Fitting a minibinder to a Pseudomonas transcription elongation factor

The surface this binder covers, on a transcription elongation factor from Pseudomonas, is a patch of strands and loops with a helix alongside. It mixes hydrophobic side chains with charged ones and includes a stretch of very small residues.

The target sequence is: MNTNKEKLEIFQNIKEKLLSMLSAAQESVRFSQSEANFHIGAMQSRYDTFKEEAQYLATAQKIRSFKLEENIRDCEKLIERLSSNTLVFSAVEPGALVVIGDDNQPGVERCFLIVPACAGDKISIGGKQVLCVTPDAPVIKPFIGLVKGDYPDIIECDRPLDSSYIDSIY

The starting design, a 70-residue minibinder, is: GYYDQVMELFRFLEKAGYTDKEIKDKWKKYNNGGEFLDEEDFNLLSPSDQEDYLFDFMDFAAEAVAEKNQ

Structure prediction before any mutation:
Amino acid sequence: MNTNKEKLEIFQNIKEKLLSMLSAAQESVRFSQSEANFHIGAMQSRYDTFKEEAQYLATAQKIRSFKLEENIRDCEKLIERLSSNTLVFSAVEPGALVVIGDDNQPGVERCFLIVPACAGDKISIGGKQVLCVTPDAPVIKPFIGLVKGDYPDIIECDRPLDSSYIDSIY
Amino acid sequence: GYYDQVMELFRFLEKAGYTDKEIKDKWKKYNNGGEFLDEEDFNLLSPSDQEDYLFDFMDFAAEAVAEKNQ
């Protein structure tokens, strides 16, 4: 199954969504700082608490912007690697399409694409339904770093995953 | 839970005059091709991603209601 073209489109879409979120977050920071500066000049003699609340909000939005920028860079690295057409996934990591089987339900498979951010898309890749999840999702977290045929460590997984194994990685 | 809130917004759009198919089709366009999730798939997401999905659906619903009222 050759999924690189379909993956590339998905990561481009995630990057575009993250850029839109970053632009919105940066606009919110400028508005919040403008409100704080205005109120400092106009109301400083009455409401020190109002100034602190506005500065807190501006700081929170700057932290979010930084996290969005990190996520965008992660997507750009994956897009570059996928574009080179040399990338092969042998372990569960961001960028991999992972097929999970269950010994208690033979023939039933769940397909996940591990994305750096913006999980929650259910899409078709190679004729299969695939759910996009981040590495910290409970369903995939115990499998991170594992290879085909592996079962998760029981200590690190939810009880429903103890019969689940990696069927394939693309 | 968070999925209950998504479905509250979904039902609100139905009351505003959208069919289920219209809502899912509009959401797919808004969500860059991603399908509307059923509860089973939604529950596979991390709590942080579930919250983000809800916020995205809230924004989507607000746009859909505004469009209906024009």

The structures and the effect of every edit are computed predictions, not measurements. Each mutant carries one edit and is compared with the parent sequence, meaning the best design so far. An edit is carried forward only if it improves on that parent.

Should we expect N32H to boost binding? No, expect about the same, so the parent sequence stays. N32, in a binder loop, only grazes N13 and K17 on a target helix. Histidine rests more fully against K17, but that contact brings no clear benefit.

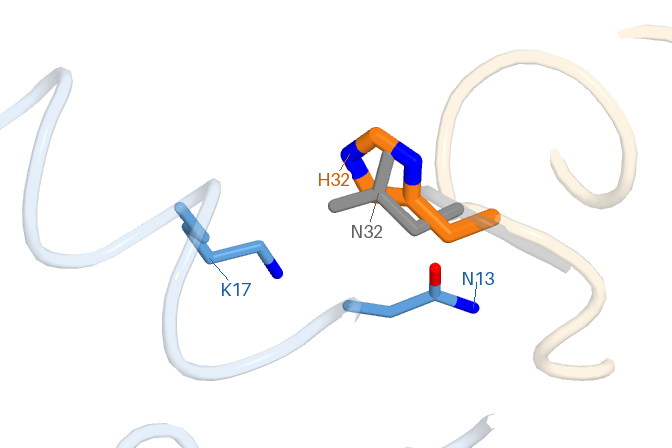
N32H near target N13 and K17, with the old side chain in gray, the new one in orange and target residues in blue. Each close-up shows one of several predicted models, with close polar atoms joined by dashes; the text counts only contacts that most of the models share.

Is D49H likely to make the binder stickier? No, likely less sticky, and the edit is dropped. D49, in the binder's fourth helix, lies against target A119 and hydrogen bonds to T134. It is also near the target's D136, so removing its negative charge might seem helpful, yet the mutant cannot be placed reliably on the target. The aspartate's fit and hydrogen bond may outweigh any repulsion.

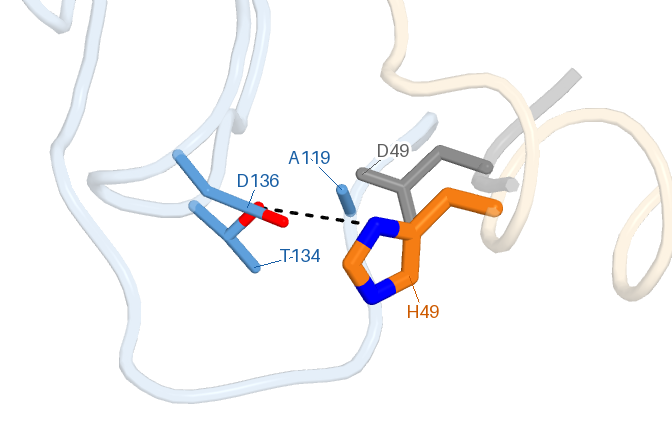
D49H with target A119, T134 and D136.

Would the L45K mutant bind less well than the parent sequence? Yes, it is predicted to bind less well, so leucine stays. From a binder loop, L45 touches target G120 and L131, whereas the lysine mutant has no dependable bound arrangement. A plausible reason is the cost of pulling a charged group out of water and into a largely nonpolar contact.

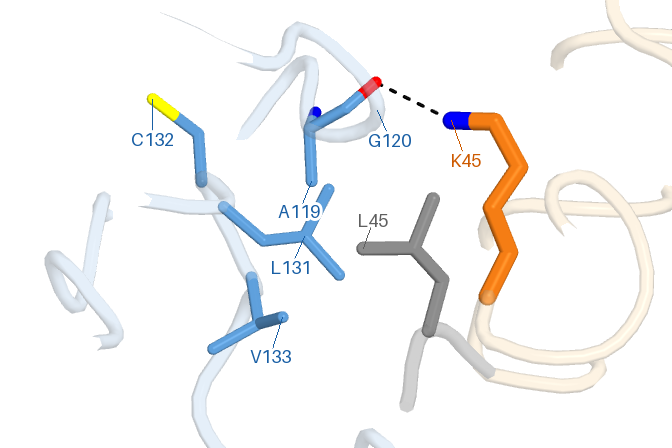
L45K with target A119, G120, L131, C132 and V133.

Is D25N bad news for binding? No, the prediction is neutral, and the edit is not kept. This position in the binder's second helix makes no consistent contact with the target as either aspartate or asparagine, which probably explains why its charge matters little.

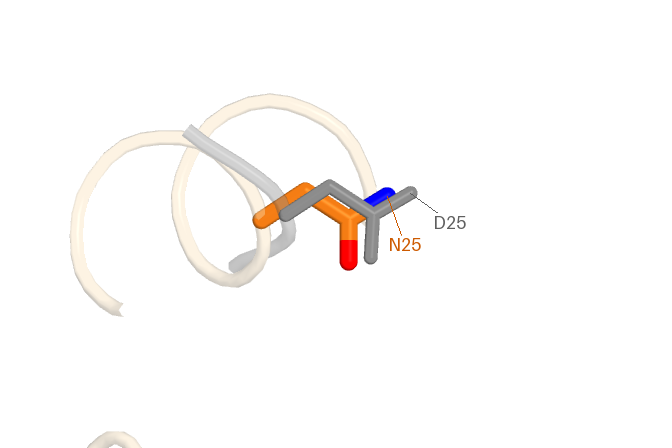
D25N, with no target residue close enough to be drawn.

Should we expect D41W to strengthen binding? No, expect little change, and aspartate remains. D41, in the binder's third helix, forms a salt bridge with target K122. Tryptophan gives that up but lies against both K122 and L131, while binder Y53 loses its contact with target G120. The added nonpolar contact may roughly balance the losses.

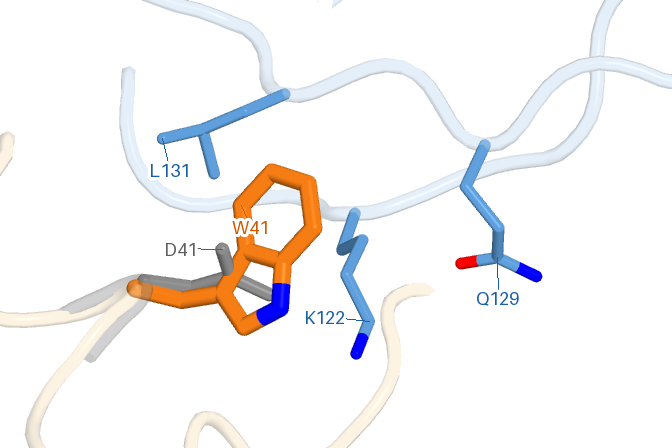
D41W with target K122, Q129 and L131.

Is L37I likely to tighten the binder's hold? Yes, a tighter hold is predicted, and this mutant becomes the parent sequence. In its binder loop, leucine touches target G120, K122 and L131, while isoleucine keeps only G120. Elsewhere, binder N31 gains a hydrogen bond to target K17, binder N32 gains one to the backbone of target N13, and binder L45 trades target L131 for A119. Isoleucine branches closer to the backbone, which may let the loop settle in a way that helps its neighbors.

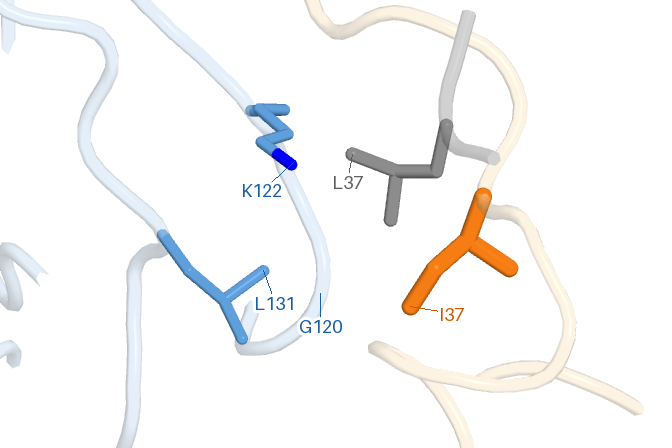
L37I with target G120, K122 and L131.

Would L45I weaken binding relative to this new parent? No, it is predicted to bind about as well, and leucine is retained. Both side chains sit against target A119 and G120, suggesting that this loop position accepts either shape of a medium-sized hydrophobic residue.

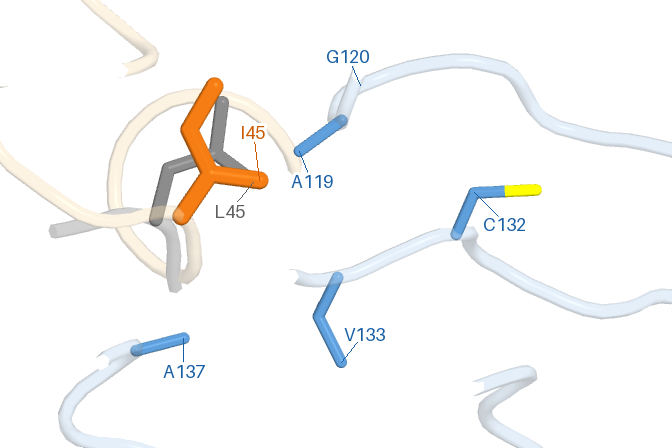
L45I with target A119, G120, C132, V133 and A137.

Does E35T spell trouble for binding? No, the computed effect is neutral, and the parent sequence stands. In this parent, the binder's loop residue E35 only brushes target G120 and K122, and threonine just brushes K122. The starting design has a hydrogen bond between the backbones of binder E35 and target K122, a kind of link that needs no particular side chain and may help explain the tolerance.

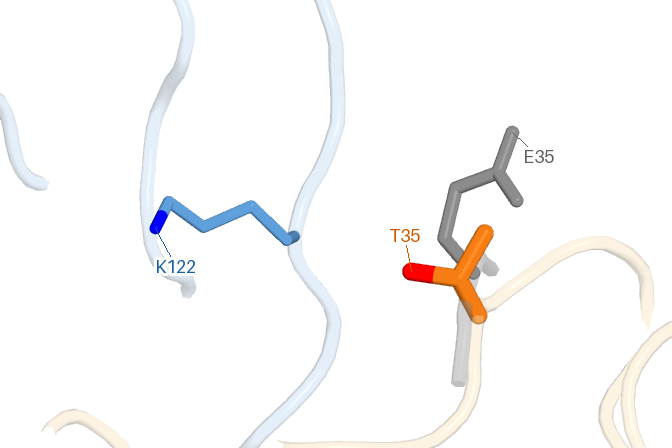
E35T beside target K122.

Should we expect a boost from M58T? No, expect much the same binding, so methionine stays. M58, in the binder's fourth helix, makes only glancing contact with target F38, and threonine has no lasting contact. There seems to be little here to lose.

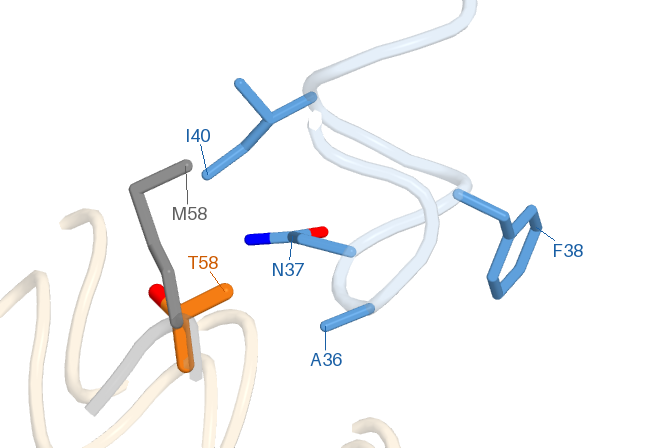
M58T with target A36, N37, F38 and I40.

Is L45Y likely to make the binder stickier? No, it is predicted to be far less sticky, and is discarded. Binder L45 fits against target A119 and G120, but with tyrosine no convincing complex emerges. Those small target residues let the binder come close to the backbone, probably leaving room for leucine or isoleucine but not for a long ring with a polar tip.

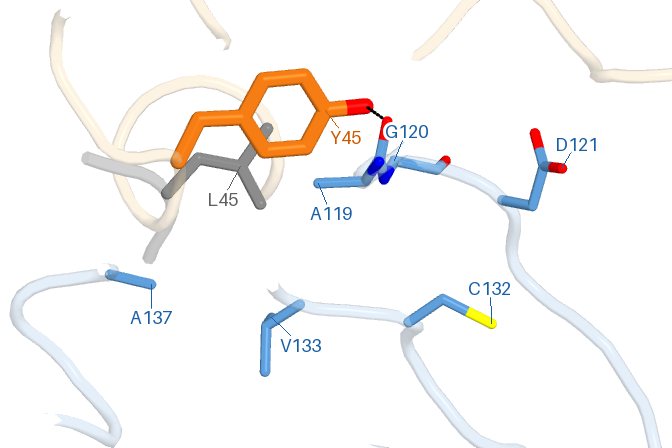
L45Y with target residues including A119, G120 and D121.

Would the S46I mutant bind less well than its parent? Yes, predicted binding falls, and the edit is left behind. The binder's loop residue S46 rests against target D136, while the isoleucine mutant finds no reliable position on the target. A larger, wholly nonpolar side chain may be a poor neighbor for that charged aspartate.

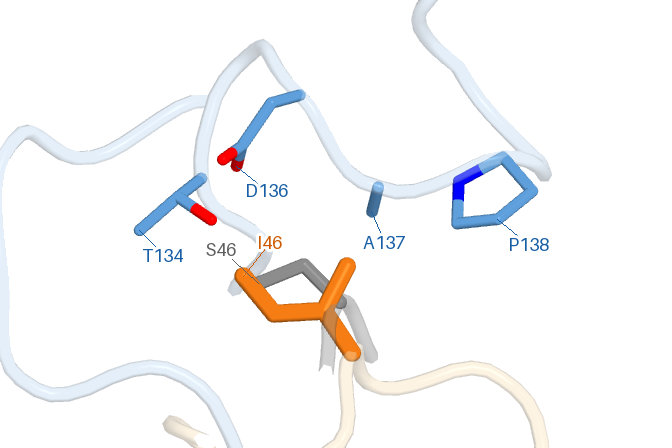
S46I with target T134, D136, A137 and P138.

Is G34A bad news for binding? No, predicted binding rises, and the edit joins L37I in the parent sequence. Glycine in this binder loop hardly reaches target D121, whereas alanine settles against it. Binder I37 also picks up target K122, and binder N32 exchanges its hydrogen bond to the backbone of target N13 for a packing contact. The added methyl group may fill a small gap, and it may also steady the loop, since alanine is less flexible than glycine.

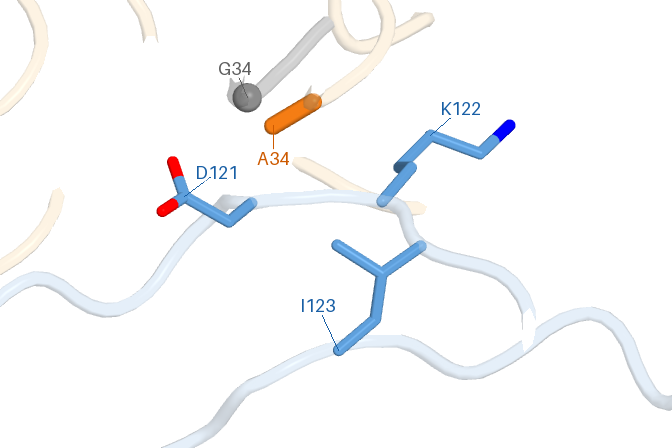
G34A with target D121, K122 and I123.

Should we expect I37W to improve binding? No, expect a steep decline, so isoleucine stays. Binder I37 nestles against target G120 and K122, and the tryptophan mutant yields no trustworthy placement. Its double ring is probably too large for a spot so near the target's strand.

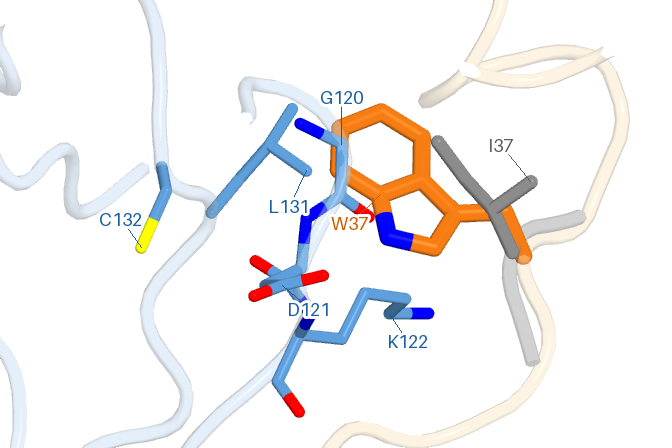
I37W, with the mutant laid onto the earlier design's pose, near target G120, D121, K122, L131 and C132.

Is N32K likely to make the binder grip harder? Yes, a firmer grip is predicted, and the edit enters the parent sequence. Binder N32 touches target N13, while lysine extends along both N13 and K17. The gain comes even though binder D56 loses its salt bridge to target K17. Lysine's reach and positive charge may suit the target's nearby E16, which would also explain why the shorter, mostly neutral histidine made no difference in an earlier parent.

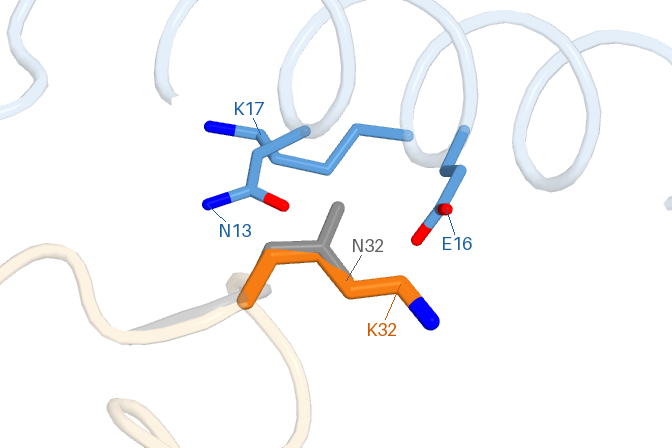
N32K, with the old binder laid onto the new pose, near target N13, E16 and K17.

Would the D56S mutant bind less well than the parent sequence? No, it is predicted to bind better, and serine is carried forward. With its salt bridge already gone, D56 in the binder's fourth helix only skims target M21, and serine does the same. The contacts do not explain the gain, though shedding an unpaired charge beside a nonpolar residue could help.

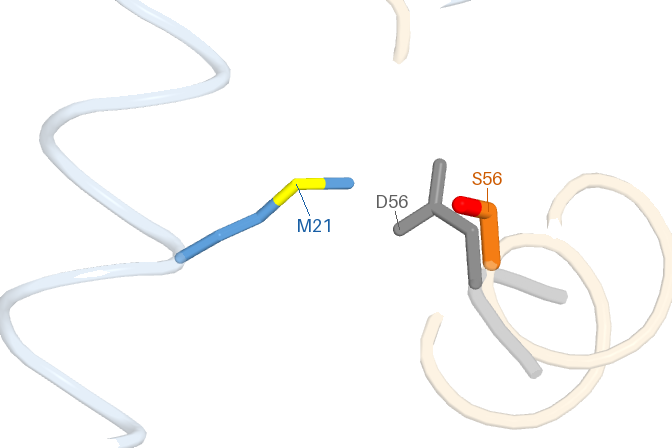
D56S beside target M21.

Does I37Y spell trouble for binding? Yes, predicted binding suffers badly, and the edit is dropped. In place of isoleucine's contacts with target G120 and K122, there is no well-defined complex to inspect. Together with the tryptophan result, this suggests that the binder's loop has no room for a large aromatic group here.

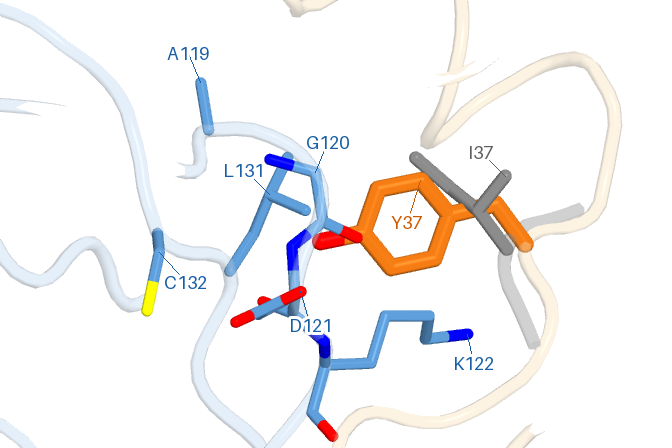
I37Y, with the mutant laid onto the earlier design's pose, near target residues including G120, K122 and L131.

Should we expect S46T to boost binding? Yes, a boost is predicted, and the edit is kept. In this parent, binder S46 lies only loosely along the target loop bearing T134, D136, A137 and P138, while threonine sits against D136. Threonine adds a methyl group but keeps a hydroxyl, so it may fill the space while remaining small and polar enough for a site where isoleucine fared worse.

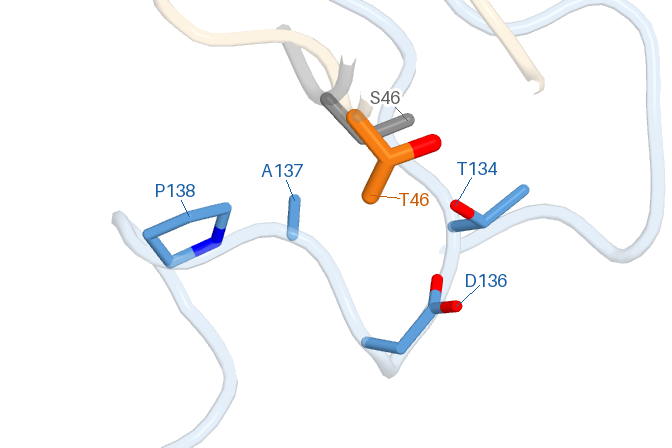
S46T with target T134, D136, A137 and P138.

The best design overall combines N32K, G34A, L37I, S46T and D56S. It is predicted to bind far better than the starting design, and its interface is modelled with confidence.

Its sequence is: GYYDQVMELFRFLEKAGYTDKEIKDKWKKYNKGAEFIDEEDFNLLTPSDQEDYLFSFMDFAAEAVAEKNQ

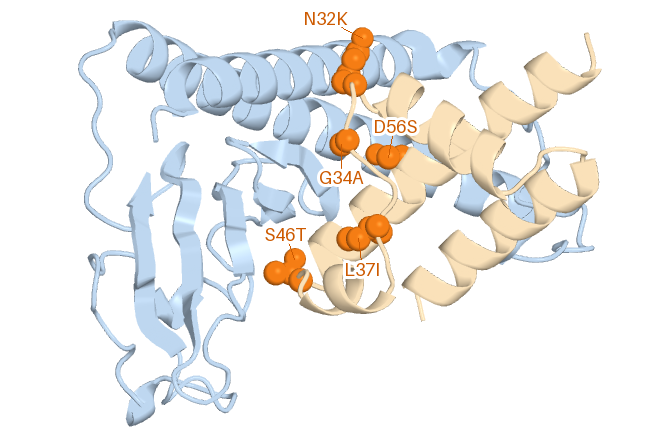
The whole final complex, with the target in pale blue, the binder in pale orange and the side chains that differ from the start as orange spheres.

The predictions favor a binder that fits closely around the target's stretch from A119 to K122. On the binder, that means alanine over glycine at 34, isoleucine at 37, and leucine or isoleucine at 45. In the final model, binder E35 bonds backbone to backbone with target K122, binder Y53 covers target G120, and binder L44 meets the target's hydrophobic F112, L131 and V139, although positions 44 and 53 were never varied.

Around that center, the predictions favor polar side chains with suitable partners. Binder K32 forms a salt bridge with target E16, binder T46 rests on target D136, and binder D49 hydrogen bonds to target T134. Serine is preferred to aspartate at 56, at least with K32 present. The model also shows binder N31 hydrogen bonding to target K17 and D121, binder D52 pairing with target R64, and binder D38 and D41 pairing with target K122. Of those last residues only D41 was edited, and it tolerated tryptophan.

The changes to avoid, according to the predictions, are large aromatic residues at binder positions 37 and 45 above all, followed by lysine at 45, isoleucine at 46 and histidine in place of D49. Where the binder already sits close to this target, small adjustments of shape are favored over added bulk.